# Edits to a nanobody against a Paludisphaera acyl carrier protein

The target was an acyl carrier protein from Paludisphaera.

Target sequence: MIQSKTAANDFDGAMSAVSELIRTVSEKARTKVITPGTLLLEDLALDSLDMVRVVMLIEDRYGVSLDLDVVAEMKSVDDVARSLVQQSRSAA

Starting nanobody (both chains numbered sequentially): QVQLQESGGGLVQPGGSLRLSCAASGSLSGVLFVGWYRQAPGKQRELVAAIIGERVELYADSVKGRFTISRDNAKNTVYLQMNSLKPEDTAVYYCTALYRGSLYAYWGQGTQVTVSS

This is the structural model for those sequences.
Amino acid sequence: MIQSKTAANDFDGAMSAVSELIRTVSEKARTKVITPGTLLLEDLALDSLDMVRVVMLIEDRYGVSLDLDVVAEMKSVDDVARSLVQQSRSAA
Amino acid sequence: QVQLQESGGGLVQPGGSLRLSCAASGSLSGVLFVGWYRQAPGKQRELVAAIIGERVELYADSVKGRFTISRDNAKNTVYLQMNSLKPEDTAVYYCTALYRGSLYAYWGQGTQVTVSS
């Protein structure tokens, strides 16, 4: 069974999941403290290509479908985590 | 395996225009991200313009209103129309594409754009 889906149903679980996947995509992010207010581009040097990779990993791991249209609007880690929570609850 | 080939670069005077093309050896159907990066001497490579999914276009602030990304899926080609060129736009321009199911993007070899009097 897929235990990862239930871990992403609340904000704290989603923050942990997103942070792990960001560190998978970006070596620069591996040593950084990631909080909800951490900025994707300014603090982590993640551009839109990197964020599409993060979204793809989220979709694979949690079996959700995230709207790629919102990637261009994402500024903070919080934005990514909220999107994951919303889609995890909708997939139920 | 997909190969990307850029063309259309060259020398142009400030205020001029160029149209870059990026021909893909395979279908652009299924791409999650297609776009253009540029790298000037001594600087880090930066995103210039991209299409995310099917329709979301984004642009670096420095090129908004001057550059337009587009694609022609029948020709498997992505374009960058560059108008009102400035010396600051001088760089090697790279095309990239990321397909669903792969974490690794394909990159072209680059085409030089030089904007000089």

All structures and binding changes were computational predictions, not measurements.

## Trial 1: Leu98Ile and Arg100Asp

These CDR3 edits gave a large predicted loss against the starting design, which remained the incumbent. Binder Ile98 kept its contact with target Leu49 but traded target Val52 for Arg53 and Met56. Binder Arg100 had formed a salt bridge with target Glu59, whereas Asp100 found no lasting partner, and the bridge from binder Arg55 to target Asp69 also disappeared. Placing an acid near an acid plausibly contributed.

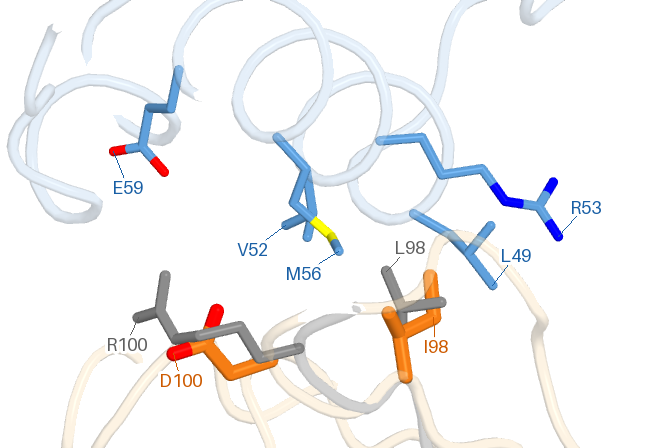
Leu98Ile and Arg100Asp near target Leu49, Val52, Arg53, Met56 and Glu59, with old side chains gray, new ones orange and target residues blue. These views use one predicted model apiece and draw its polar contacts as dashes; only those that persist from model to model count as bonds in the text.

## Trial 2: Ile52Val, Glu54Arg and Leu58Lys

A predicted gain made this CDR2 combination the incumbent. Binder residue 52 shifted from target Val52, Leu68 and Val71 to Ala72, and Arg54 grazed target Asp69, where Glu54 had made no persistent contact. Binder Lys58 replaced a nonpolar contact with target Ala72 by a hydrogen bond to its backbone and a salt bridge to Glu73. Binder Leu32 and Leu98 also reached target Leu68 and Met56, respectively. Positive charge probably suited this acidic patch, although no edit was tested alone.

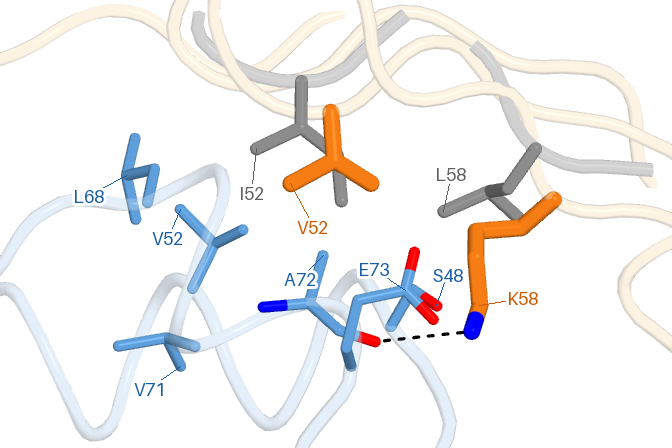
Ile52Val and Leu58Lys near target Val52, Leu68, Val71, Ala72 and Glu73.

## Trial 3: Leu32Ile and Val52Gln

The pair brought a predicted loss and was dropped. In CDR1, binder Ile32 touched target Val52, Met56 and Leu68, as leucine had. Binder Gln52 kept target Ala72, reached Val52 and hydrogen-bonded to Ser48 and the Leu68 backbone. However, binder Leu103 lost its packing against target Arg53 and Met56, which may have outweighed the new bonds.

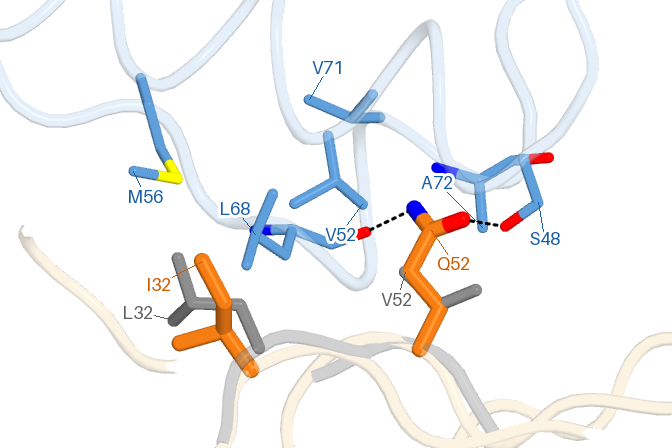
Leu32Ile and Val52Gln near target Ser48, Val52, Met56, Leu68 and Ala72.

## Trial 4: Val31Ala and Val34Leu

These CDR1 edits produced a predicted gain and were carried forward. Neither position held a contact with the target before or after, but binder Arg54 acquired a backbone hydrogen bond to target Asp69. An indirect effect on loop shape was possible, though the contacts did not establish a cause.

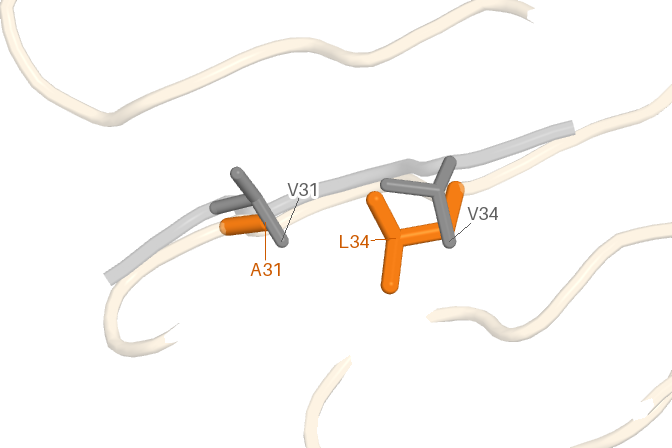
Val31Ala and Val34Leu, with no target residue close enough to be drawn.

## Trial 5: Gly53Phe

This CDR2 edit was rejected after a large predicted loss. Binder Gly53 had only brushed target Leu68 and Asp69, while the new ring lay against target Val52, Val55, Leu68 and Val71. Meanwhile, binder Leu32 lost target Leu68, binder Val52 lost target Ala72, and binder Arg54 lost its backbone bond to target Asp69. The ring apparently gained its contacts by displacing its neighbours.

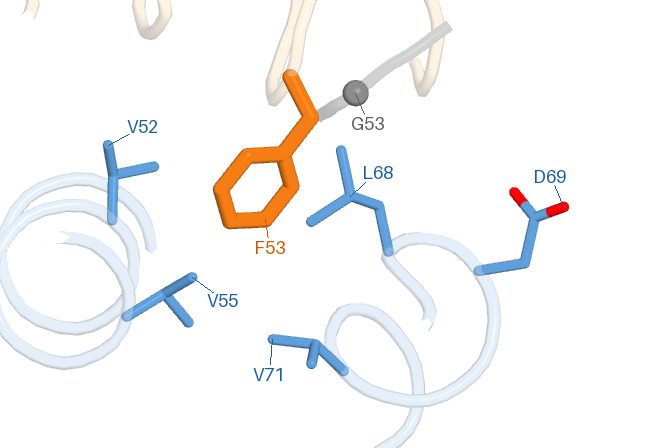
Gly53Phe near target Val52, Val55, Leu68, Asp69 and Val71.

## Trial 6: Lys58Asn and Ser102Asn

The result was a predicted loss, so the incumbent stood. Binder Asn58 hydrogen-bonded to target Ser48 instead of the Ala72 backbone, and CDR3 residue 102 stayed at the fringe of target Met56. Binder Ala105 gained target Leu49, but binder Val52 and Val56 lost target Ala72, and the Arg54 backbone released target Asp69. The shorter, neutral residue at 58 may have anchored CDR2 less well.

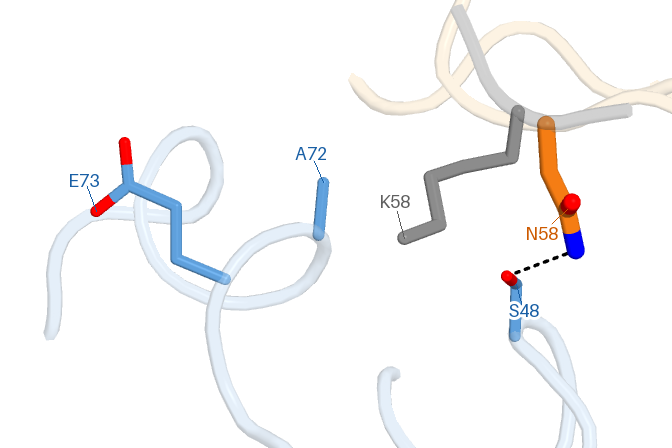
Lys58Asn near target Ser48, Ala72 and Glu73.

## Trial 7: Val56Thr

With a predicted gain, this CDR2 variant became the incumbent. Binder Thr56 preserved valine's packing against target Asp69 and Ala72 and added side-chain and backbone hydrogen bonds to Asp69. The backbone of binder Arg55 bonded to the same aspartate. Threonine is close to valine in shape, so it probably supplied a hydroxyl to the carboxylate without disturbing the fit.

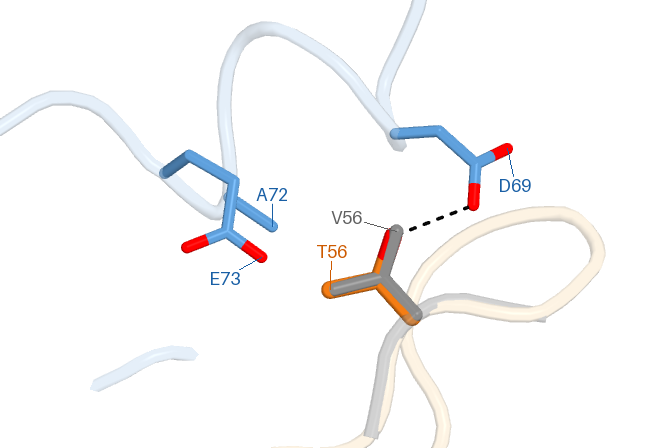
Val56Thr near target Asp69, Ala72 and Glu73.

## Trial 8: Val52Ile, Arg54Glu and Lys58Glu

Together these edits gave a predicted loss and were discarded. Binder residue 52 moved from target Ala72 to Leu68, and Glu58 bonded to target Ser48 in place of lysine's links to Ala72 and Glu73. The backbone bonds from binder residues 54 to 56 to target Asp69 all vanished. Binder Ala105 gained target Leu49, while framework Leu47 lost target Asp47. Repulsion between the new glutamates and the acidic patch was a likely contributor.

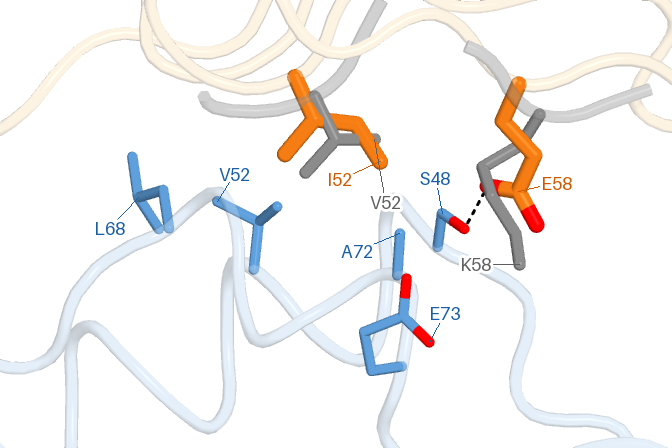
Val52Ile and Lys58Glu near target Ser48, Leu68, Ala72 and Glu73.

## Trial 9: Leu32Trp and Leu98Trp

A large predicted loss ruled out this pair. Both binder leucines had rested against target Val52 and Met56, with Leu32 also reaching Leu68 and Leu98 reaching Leu49. The tryptophan variant could not be placed reliably on the target, so its contacts were unknown. The rings may have been too bulky for this closely fitted surface.

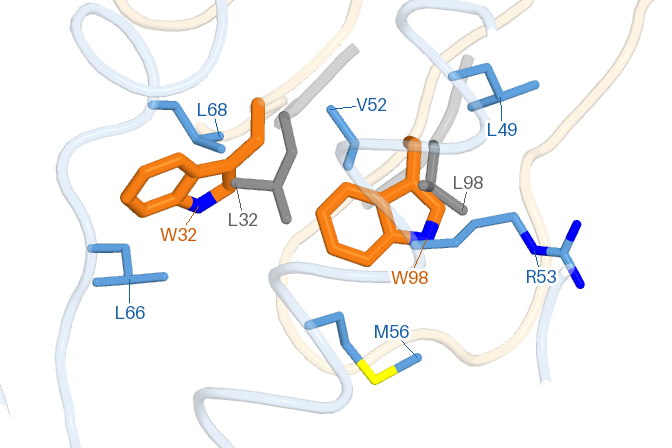
Leu32Trp and Leu98Trp near target Leu49, Val52, Met56 and Leu68.

## Trial 10: Leu32Phe

This single edit caused a large predicted loss and was not kept. Binder Phe32 retained target Leu68 but gave up Val52 and Met56. Since both side chains are hydrophobic, the site seemed to select for leucine's branched shape over a flat ring.

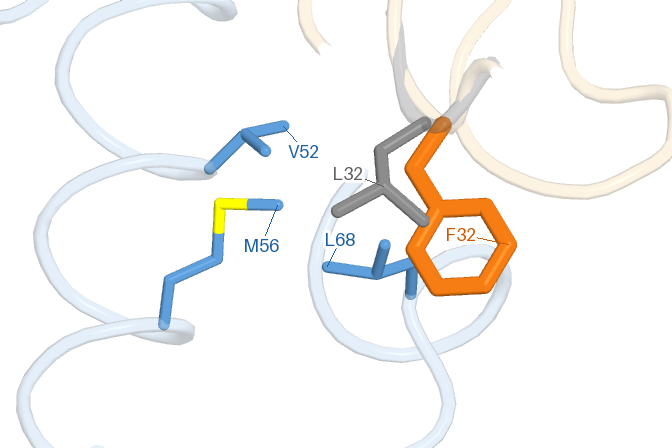
Leu32Phe near target Val52, Met56 and Leu68.

## Trial 11: Phe33His and Tyr104Leu

Predicted binding was essentially unchanged, and the incumbent was retained. In CDR1, binder His33 preserved phenylalanine's contacts with target Ser48, Leu49 and Val52, adding hydrogen bonds to Ser48 and the Leu49 backbone. CDR3 residue 104 remained marginal to target Arg53. The new bonds may only have repaid the cost of burying a more polar ring.

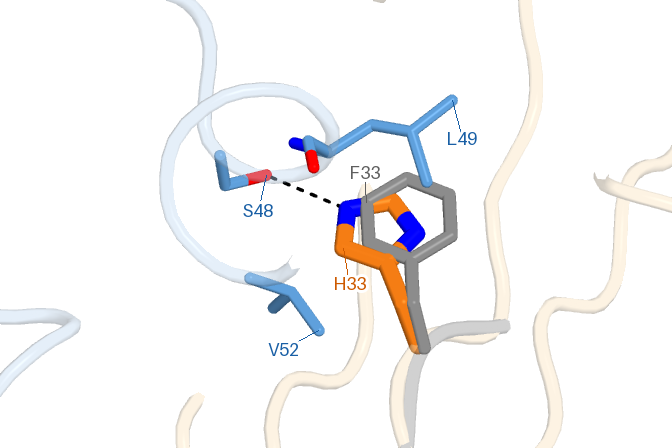
Phe33His near target Ser48, Leu49 and Val52.

## Trial 12: Val52Ile and Ala105Pro

This combination was set aside after a predicted loss. Binder Ile52 kept target Ala72 and added Ser48. In CDR3, Pro105 settled against target Leu49, whereas alanine had only skimmed Leu49 and Arg53. Binder Leu47 lost target Asp47, but the contacts offered no clear explanation for the result.

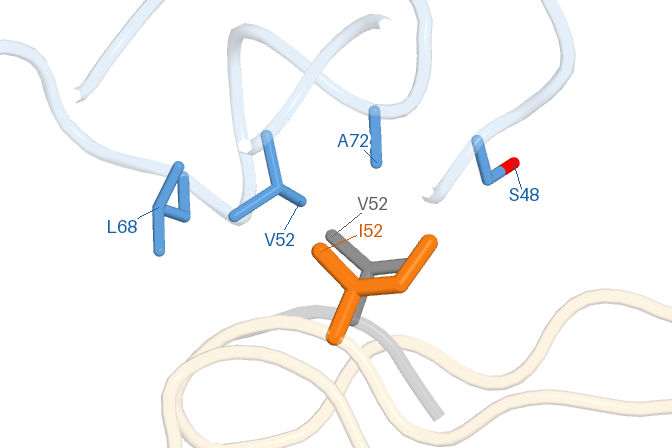
Val52Ile near target Ser48, Val52, Leu68 and Ala72.

## Trial 13: Leu32His and Leu103Ala

The edits led to a large predicted loss, leaving the incumbent in place. Like Phe32, binder His32 held only target Leu68. Binder Leu103 had lain against target Arg53, Met56 and Leu57 and made a backbone hydrogen bond to Arg53, and alanine maintained none of this. Both edits uncovered target Met56, so lost hydrophobic burial was a plausible cause.

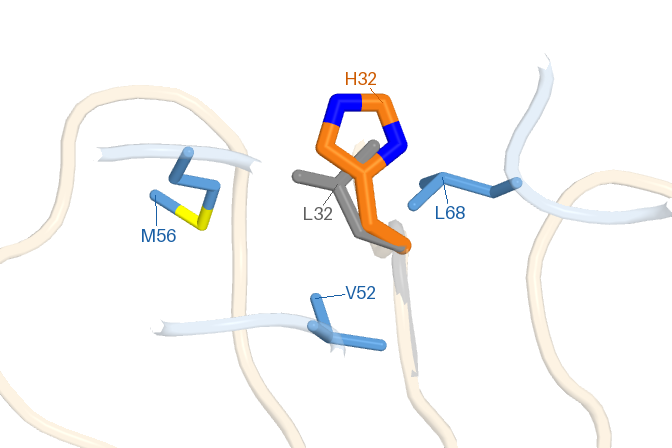
Leu32His near target Val52, Met56 and Leu68.

## Trial 14: Thr56His

Histidine gave a predicted loss, and threonine was kept. Binder His56 still touched target Ala72 but turned from Asp69 to hydrogen-bond with Glu73. The backbones of binder Arg54 and Arg55 released target Asp69, and binder Lys58 lost its salt bridge to target Glu73. The larger ring seemed to disrupt a network that threonine had supported.

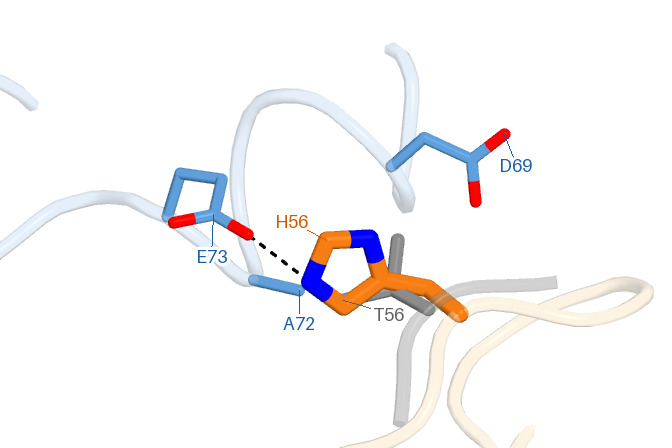
Thr56His near target Asp69, Ala72 and Glu73.

## Trial 15: Phe33Met, Arg54Thr and Ala105Val

A predicted loss followed, and none of these edits was adopted. Binder Met33 kept target Ser48 and Leu49 but lost Val52. Binder Thr54 retained the backbone bond to target Asp69 and added a side-chain bond. Binder Val105 and Trp107 gained target Leu49, while binder Leu103 lost its backbone bond to target Arg53. The additions apparently did not offset the weaker hold on the central helix.

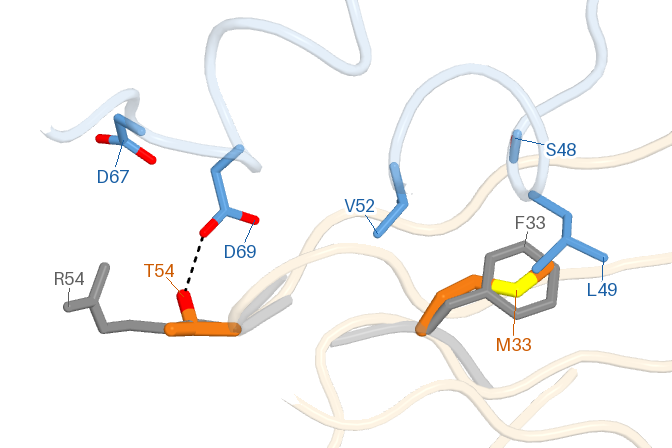
Phe33Met and Arg54Thr near target Ser48, Leu49, Val52, Asp67 and Asp69.

## Trial 16: Gly53Asn

This edit resulted in a predicted loss and was rejected. Unlike glycine, binder Asn53 pressed against target Leu68 and Asp69 and hydrogen-bonded to the latter, and binder Val52 gained target Leu68. Yet the backbones of binder Arg54 and Arg55 both lost target Asp69. As with phenylalanine, a side chain here appeared to disturb the loop's approach to that aspartate.

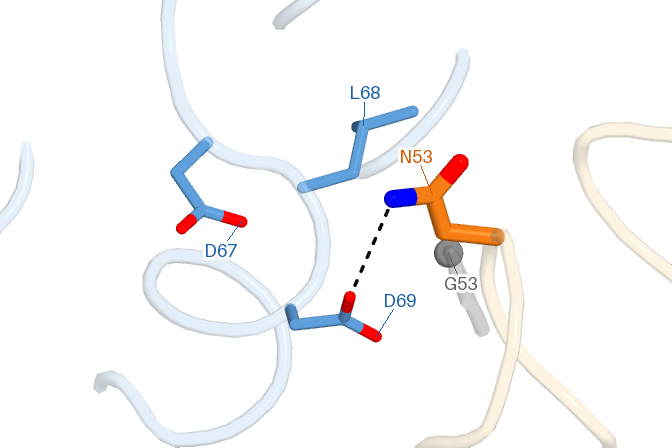
Gly53Asn near target Asp67, Leu68 and Asp69.

## Trial 17: Gly53Tyr and Arg54Ser

The incumbent also survived this pair, which gave a predicted loss. Binder Tyr53 reached target Val52, Val55, Glu59 and Leu68, hydrogen-bonding to Glu59, while Ser54 lacked arginine's backbone bond to target Asp69. Binder Val52 gained target Val52, and binder Arg55 gained target Leu68 and a salt bridge to Asp69. However, binder Leu32 lost target Val52 and Leu68, and binder Leu47 lost target Asp47. The ring may again have crowded out Leu32, though the edits were not separated.

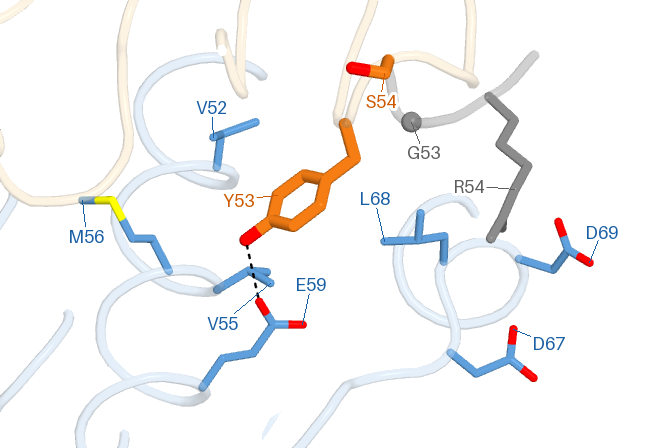
Gly53Tyr and Arg54Ser near target Val52, Val55, Glu59, Leu68 and Asp69.

## The final design

The best design came from trial 7 and carried Val31Ala, Val34Leu, Ile52Val, Glu54Arg, Val56Thr and Leu58Lys. It showed a large predicted gain over the start, with a confidently modelled interface.

Final sequence: QVQLQESGGGLVQPGGSLRLSCAASGSLSGALFLGWYRQAPGKQRELVAAIVGRRTEKYADSVKGRFTISRDNAKNTVYLQMNSLKPEDTAVYYCTALYRGSLYAYWGQGTQVTVSS

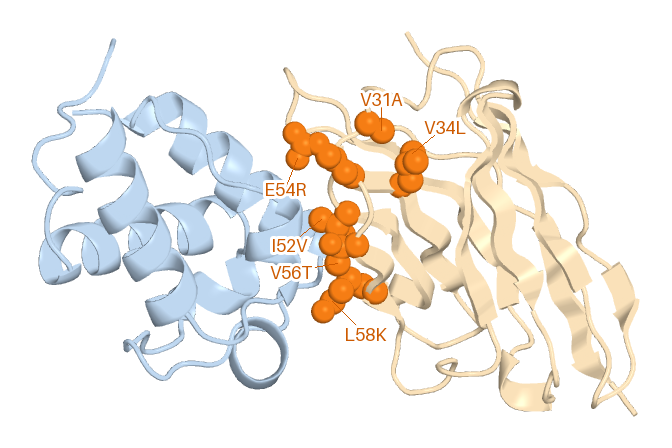
The final complex, with the target pale blue, the binder pale orange and side chains that differ from the start as orange spheres.

## What the target wants from a binder

The predictions favored closely fitted nonpolar side chains over target Leu49, Val52, Met56, Leu57 and Leu68, supplied by binder Leu32, Phe33, Leu98 and Leu103. Histidine appeared tolerable at 33, but every variant with a ring at 32 gave a large predicted loss. Around this core, binder Tyr37 and Leu47 met target Asp47, and binder Arg100 paired with target Glu59.

At target Asp69, Ala72 and Glu73, the predictions favored a compact CDR2 rich in hydrogen-bond donors: valine at 52, glycine at 53, a small hydroxyl-bearing threonine at 56, and basic residues at 54 and 58. The backbone of binder residues 54 to 56 held target Asp69. Only the preferences at 32, 53 and 56 were tested by single edits.

The predictions argued against any side chain tried at binder position 53, bulk at 56, and combinations that put acids at 54, 58 or 100 or shortened Leu103. New contacts generally brought no predicted gain when they displaced the central leucines or the bonds to target Asp69.